Shaping a minibinder for a MazG domain

How does a small protein grip a helical surface where greasy side chains alternate with polar and charged ones? It has to cover the nonpolar patches without stranding a charge away from water. That is the problem posed by our target, a MazG nucleotide pyrophosphohydrolase domain protein from Clostridiaceae.

Here is the target: MSIEDYVNLKIKEMVNDAHRNAIDHGFWEEEQNIITKMCVKEFENEEIKAVKRAFMCQRLMLIVSEVSEAVNALRKDDKENYAEELADIILRTSDTSLGDTVDIEKEIKKKMKKNRSRPYKHGKVF

And here is the 65-residue starting binder: VSPNEPLIMLLDKLREEFFAPDSEDSNSPRGKEVKKLAARIFDDEYRRVKKTFEKFLAEEEADAQ

A model of the two together, with the target as the first chain:
Amino acid sequence: MSIEDYVNLKIKEMVNDAHRNAIDHGFWEEEQNIITKMCVKEFENEEIKAVKRAFMCQRLMLIVSEVSEAVNALRKDDKENYAEELADIILRTSDTSLGDTVDIEKEIKKKMKKNRSRPYKHGKVF
Amino acid sequence: VSPNEPLIMLLDKLREEFFAPDSEDSNSPRGKEVKKLAARIFDDEYRRVKKTFEKFLAEEEADAQ
């Protein structure tokens, strides 16, 4: 196993652990219950997607709240809390990605490969 | 200017985008039921998060006194 493969395995492990912890603490329960009831009542796919979109926006708002906490930590010169909030952003994004069926490790690898080949200063000379 | 002001604007813009009219919206009783449910889900978290931002903004203003 290459060093890159080992690092990628650790990223997957972190994402899976974050999502498992969120499930175990009930953070996905309301969405699961509502979507299940809608399926039993034979709601249309577009109607179910509209409700899922509302939940996706909830999770995005929670990520924004972690950014606000980080800003507050900077204002107080609280380096320890600032570092904690950065970790919260990563863990919350990891949980959200897996729950929304996004393979975030694959997307990170793809983005990092693209970034290695991009022109200096985005191809601008001035 | 407080860094929390741009974050509040971002949150309010997210709300504006979520409630923007959608050409696929239905006016049927079921379509209206779904729209109300989605709005409740969104606004539950929006209110909670916005309250947190307002708390931090108030703390910033008090610290500036």
């Amino acid at each position: 196993m290459s060093i890159e493969d080992y690092v990628n395995l650790k990223i997957k492990e972190m994402v899976n652990d974050a999502h498992r912890n969120a499930i175990d603490h009930g953070f996905w329960e309301e969405e699961q219950n509502i979507i299940t009831k809608m399926c039993v009542k034979e709601f249309e796919n577009e109607e179910i997607k509209a409700v899922k979109r509302a939940f996706m926006c909830q999770r995005l708002m929670l990520i924004v709240s972690e950014v606000s906490e980080a800003v507050n930590a900077l204002r107080k010169d609280d380096k320890e809390n600032y570092a904690e909030e950065l970790a919260d952003i990563i863990l919350r994004t990891s949980d959200t990605s897996l729950g929304d069926t996004v393979d975030i490790e694959k997307e990170i690898k793809k983005k990092m490969k693209k970034n290695r080949s991009r022109p200096y200063k985005h191809g601008k000379v001035f | 200017v407080s860094p929390n002001e741009p974050l509040i604007m971002l949150l309010d813009k997210l709300r504006e985008e979520f409630f923007a009219p959608d050409s696929e919206d239905s006016n049927s009783p079921r379509g209206k039921e779904v729209k109300k449910l989605a709005a409740r889900i969104f606004d539950d978290e929006y209110r909670r998060v916005k309250k947190t931002f307002e708390k931090f903004l108030a703390e910033e203003e008090a610290d500036a006194q």

Nothing here is measured at the bench; every structure and outcome is a model's prediction. The binder meets the target with two helices, and each variant mutates the best design so far.

Where phenylalanine 53 is changed to valine, predicted affinity climbs sharply. On the binder's second helix, the ring lies against target Val64, Ser65 and Ser68, whereas valine only grazes Ser68. Binder Leu7 and Leu11 now reach target Val64, suggesting that the ring holds the first helix away. We keep valine.

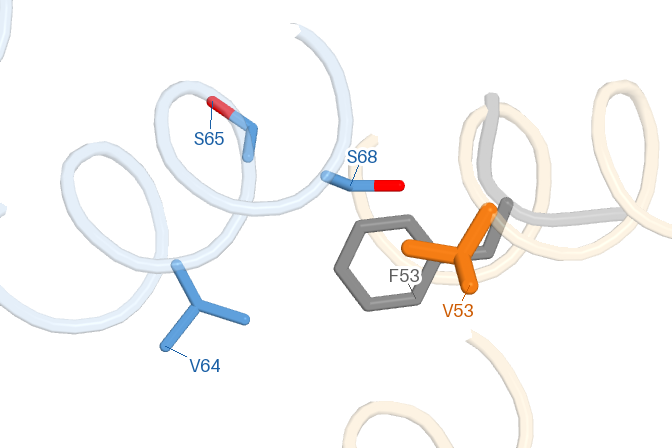
Phenylalanine 53 (gray) to valine (orange), with target Val64, Ser65 and Ser68 (blue). Dashes in these pictures mark polar contacts in a single prediction; the text follows the consensus of the predictions, so the two can differ.

Introducing valine 34 to alanine, early in the second helix, is expected to raise binding. Both touch target Phe43 and Glu47, but with alanine, binder Gly31 gains a backbone hydrogen bond to that glutamate. The smaller residue may allow a closer approach, and it stays.

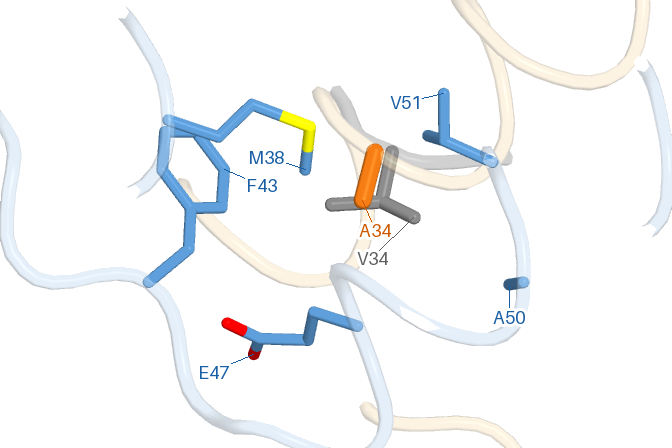
Valine 34 to alanine, with target Phe43 and Glu47.

For the isoleucine 41 to glutamate variant, computed affinity declines steeply. Midway along the second helix, isoleucine covers target Ala54, Phe55 and Gln58. Glutamate gives no reliable bound structure, plausibly because burying a charge there is costly. Isoleucine remains.

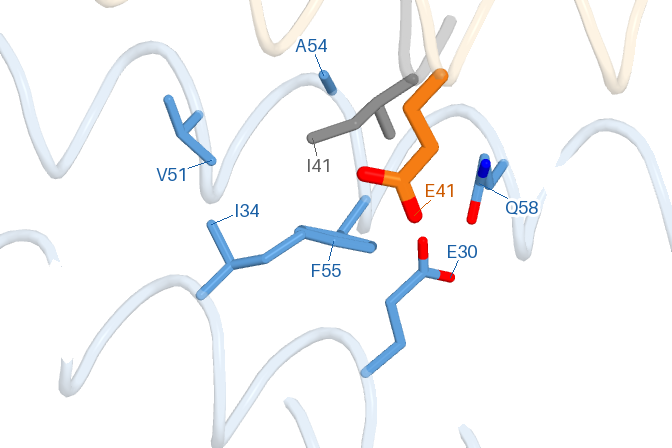
Isoleucine 41 to glutamate, overlaid on the earlier pose, with target Ala54, Phe55 and Gln58.

Where phenylalanine 56 becomes leucine, late in the second helix, modelled affinity slips. Both contact target Ser68, Glu69 and Asn72, though binder Ile41 loses a backbone hydrogen bond to target Gln58. The flat ring may cover this polar patch better, and we retain it.

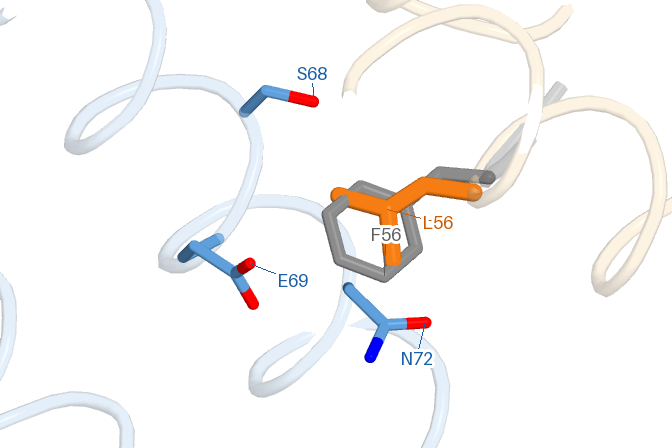
Phenylalanine 56 to leucine, with target Ser68, Glu69 and Asn72.

Introducing arginine 30 to valine with glutamate 45 to methionine is predicted to lower binding greatly. From the second helix, arginine donates hydrogen bonds to the target backbone at Lys41 and Glu42, while glutamate rests against target Gln58, Met61 and Leu62. Valine's side chain cannot form those bonds, but the variant cannot be placed reliably and either mutation could be responsible. Neither is kept.

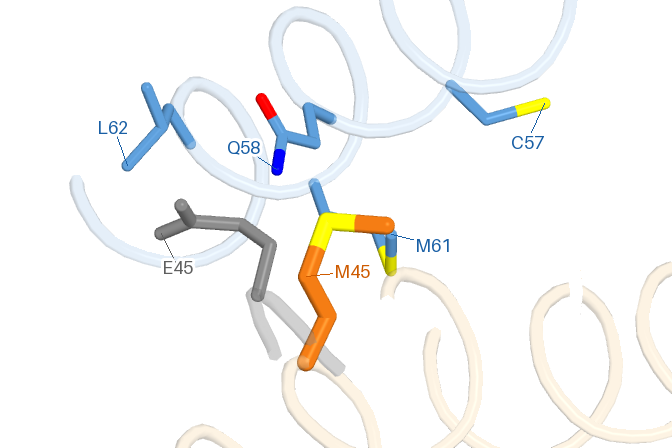
Glutamate 45 to methionine, overlaid on the earlier pose, with target Gln58, Met61 and Leu62.

For glutamate 60 to glutamine, predicted affinity declines. Near the second helix's end, both lie against target Arg75, so the likely cost is losing a negative charge beside a positive one. Glutamate stays.

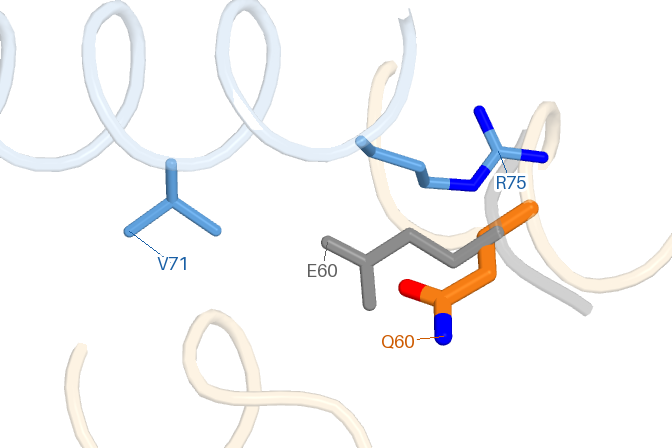
Glutamate 60 to glutamine, with target Val71 and Arg75.

Where threonine 52 is mutated to lysine, computed affinity is essentially preserved. This second-helix threonine only brushes target Glu69, and lysine forms a salt bridge with it. Shedding water and ordering a flexible chain may cancel the attraction. We continue with threonine.

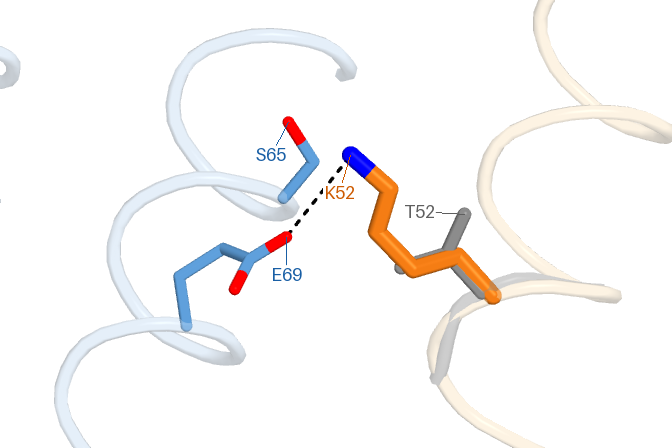
Threonine 52 to lysine, with target Ser65 and Glu69.

Introducing aspartate 25 to valine is expected to strengthen binding. This loop aspartate has no lasting partner, whereas valine settles against target Glu46 and Glu47. Removing an acid near them probably relieves repulsion. Valine is carried forward, even though binder Ile41 loses its backbone hydrogen bond.

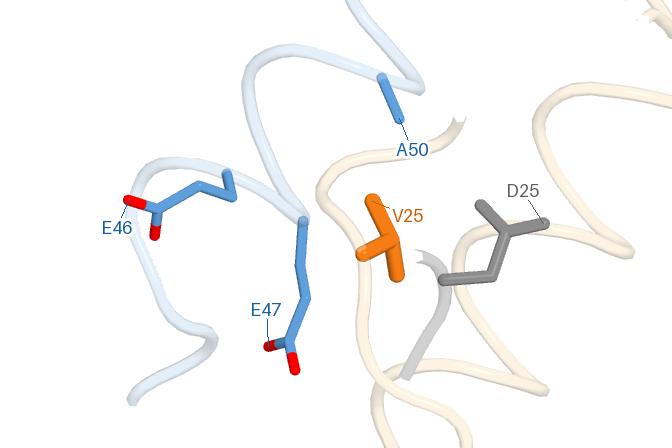
Aspartate 25 to valine, with target Glu46, Glu47 and Ala50.

For the glutamate 59 to asparagine variant, modelled affinity falls sharply. The glutamate only skims target Asn72 and Lys76, yet the variant has no dependable pose. The contacts don't explain this, although asparagine removes a charge and may weaken the second helix. We keep glutamate.

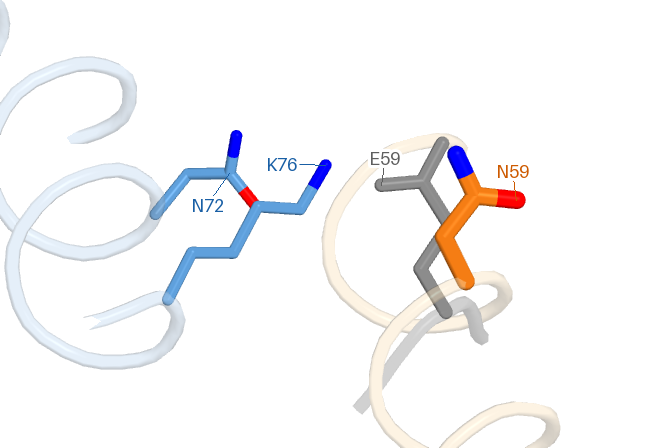
Glutamate 59 to asparagine, with target Asn72 and Lys76.

Where valine 49 to leucine accompanies glutamate 60 to alanine, predicted affinity drops steeply. Valine touches target Met61 and Ser65; leucine also reaches Val64, which binder Leu7 and Leu11 lose. Alanine still meets target Arg75, but without a charge. Crowding between the binder's helices and lost attraction could both contribute, and we discard the pair.

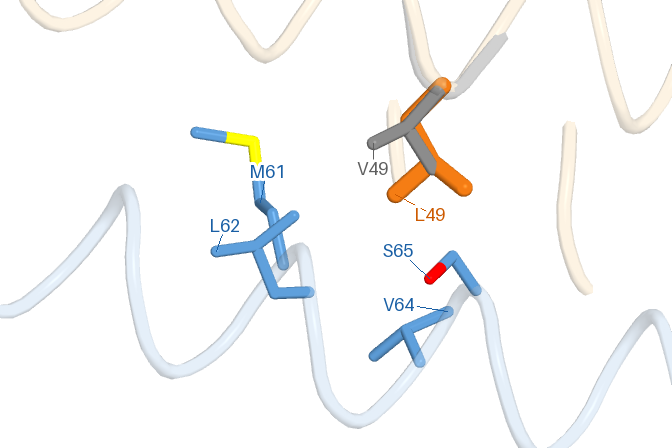
Valine 49 to leucine, with target Met61, Val64 and Ser65.

Introducing asparagine 4 to phenylalanine is predicted to raise binding. Early in the first helix, a hydrogen bond to target Ser68 gives way to a ring against target Val71 and Asn72. The buried surface apparently outweighs the lost bond, and phenylalanine goes forward.

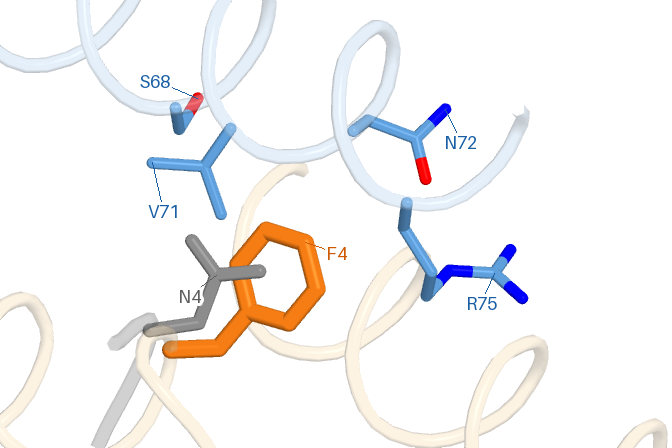
Asparagine 4 to phenylalanine, with target Ser68, Val71 and Asn72.

For leucine 11 to phenylalanine with leucine 14 to isoleucine, computed affinity declines greatly. In the first helix, the ring keeps leucine's partners, target Met61 and Val64, while binder position 14 loses its hold on that methionine. The ring's bulk or isoleucine's branching near the backbone might spoil the fit. Both leucines remain.

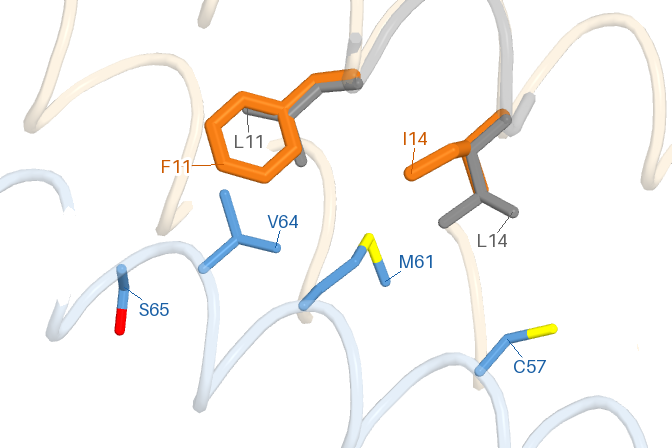
Leucine 11 to phenylalanine and leucine 14 to isoleucine, with target Met61 and Val64.

Where phenylalanine 4 to glutamate joins leucine 11 to phenylalanine, expected affinity plunges. The original residues cover target Val71, Asn72, Met61 and Val64; the variant has no trustworthy placement. Binder Phe11 is suspect again, but it has not been tested alone. We take neither mutation.

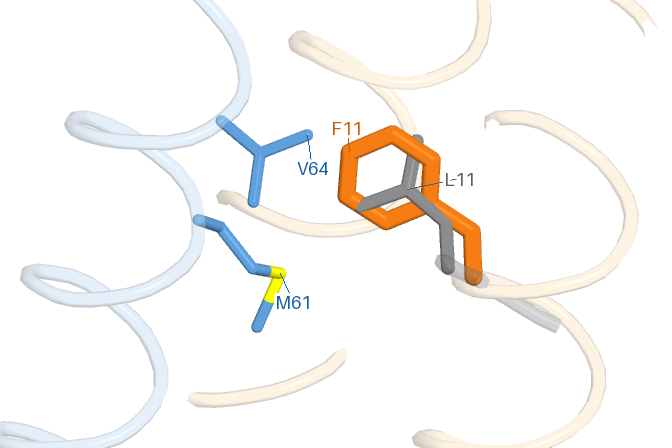
Leucine 11 to phenylalanine, with target Met61 and Val64.

Introducing leucine 14 to methionine with aspartate 22 to leucine is predicted to increase binding. Methionine keeps target Met61 and adds Leu60, perhaps through its longer, flexible reach, and binder Leu10 gains target Val64. Farther along the first helix, Leu22 trades aspartate's salt bridge with target Arg53 for a glancing touch on target Ala50. We keep both mutations and cannot divide the credit.

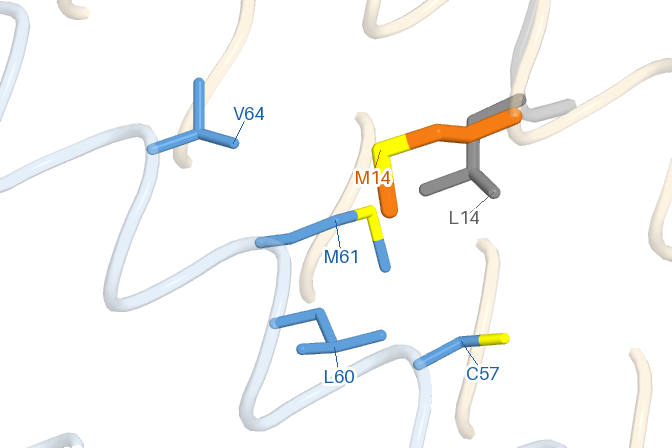
Leucine 14 to methionine, with target Leu60 and Met61.

For the arginine 30 to lysine variant, modelled affinity holds steady. Both lean on target Phe43, and lysine adds a hydrogen bond to the backbone of target Lys41. Either long, positive side chain seems adequate, and arginine stays.

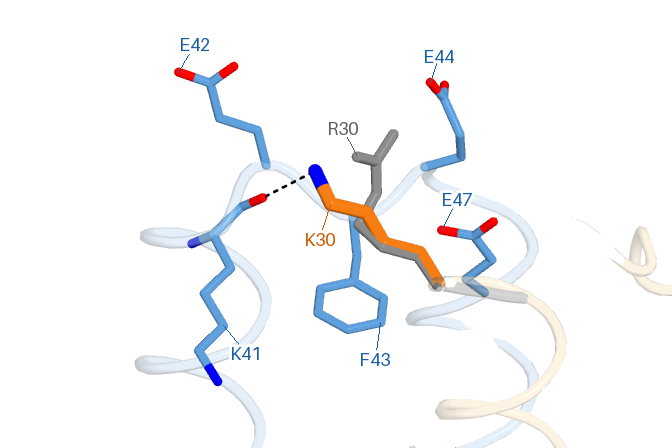
Arginine 30 to lysine, with target Lys41, Glu42 and Phe43.

Where proline 3 is changed to methionine, predicted affinity hardly moves. Both meet target Val71 from the tip of the first helix, so the extra length seems to add little. Proline remains.

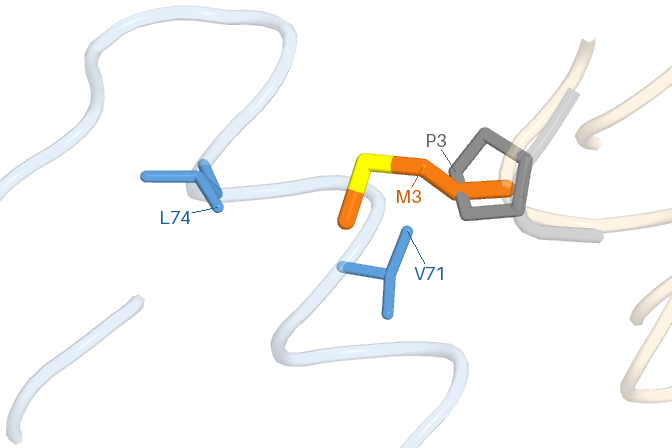
Proline 3 to methionine, with target Val71 and Leu74.

Introducing phenylalanine 42 to glycine is expected to weaken binding severely. The ring covers target Cys57 and Met61, while glycine scarcely reaches the methionine. That probably leaves a cavity and may loosen the second helix. We retain phenylalanine.

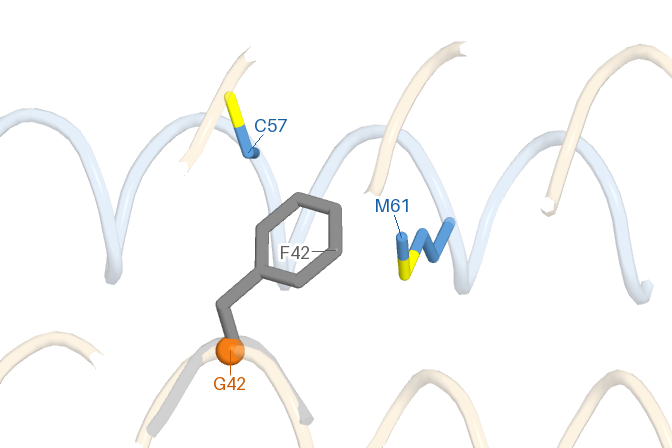
Phenylalanine 42 to glycine, with target Cys57 and Met61.

For proline 6 to valine, computed affinity is about level. Neither makes lasting target contact from this first-helix position, which may explain the indifference, although binder Leu10 loses target Val64. Proline stays.

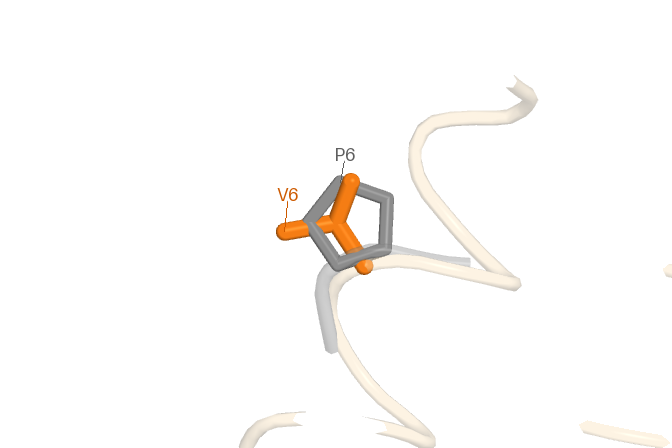
Proline 6 to valine, with no target residue close enough to draw.

The best design overall carries Phe4, Met14, Leu22, Val25, Ala34 and Val53. Its interface is confidently modelled, and it is predicted to bind far better than the start.

Its sequence is: VSPFEPLIMLLDKMREEFFAPLSEVSNSPRGKEAKKLAARIFDDEYRRVKKTVEKFLAEEEADAQ

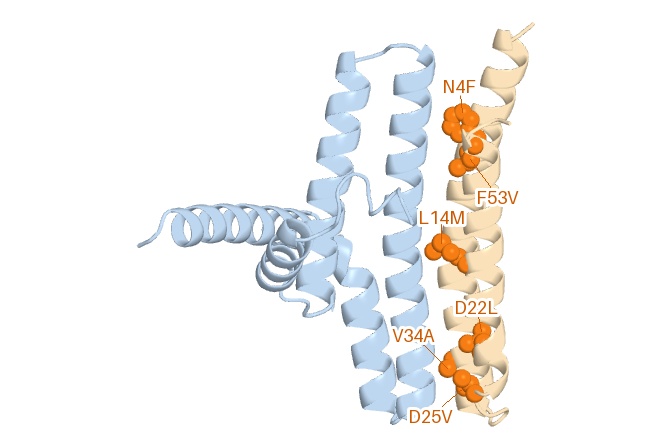
The final complex, with the target pale blue, the binder pale orange and changed side chains as orange spheres.

So what does this target want? The predictions favor nonpolar cover along its helical face: binder Ile41 over target Ala54 and Phe55, binder Phe42, Leu11 and Met14 around target Met61, and rings at binder positions 4 and 56 near target Asn72. They also favor restraint, with alanine at binder position 34 and valine at 53 apparently leaving room for neighbors to close in.

At the edges, they favor binder glutamates at 59 and 60, near target Lys76 and Arg75, and an uncharged residue at 25, near target Glu47, while accepting arginine or lysine at 30. They argue against putting an acid at binder position 41, stripping the ring from 42 or crowding target Val64 from the second helix, and against assuming that another salt bridge will pay.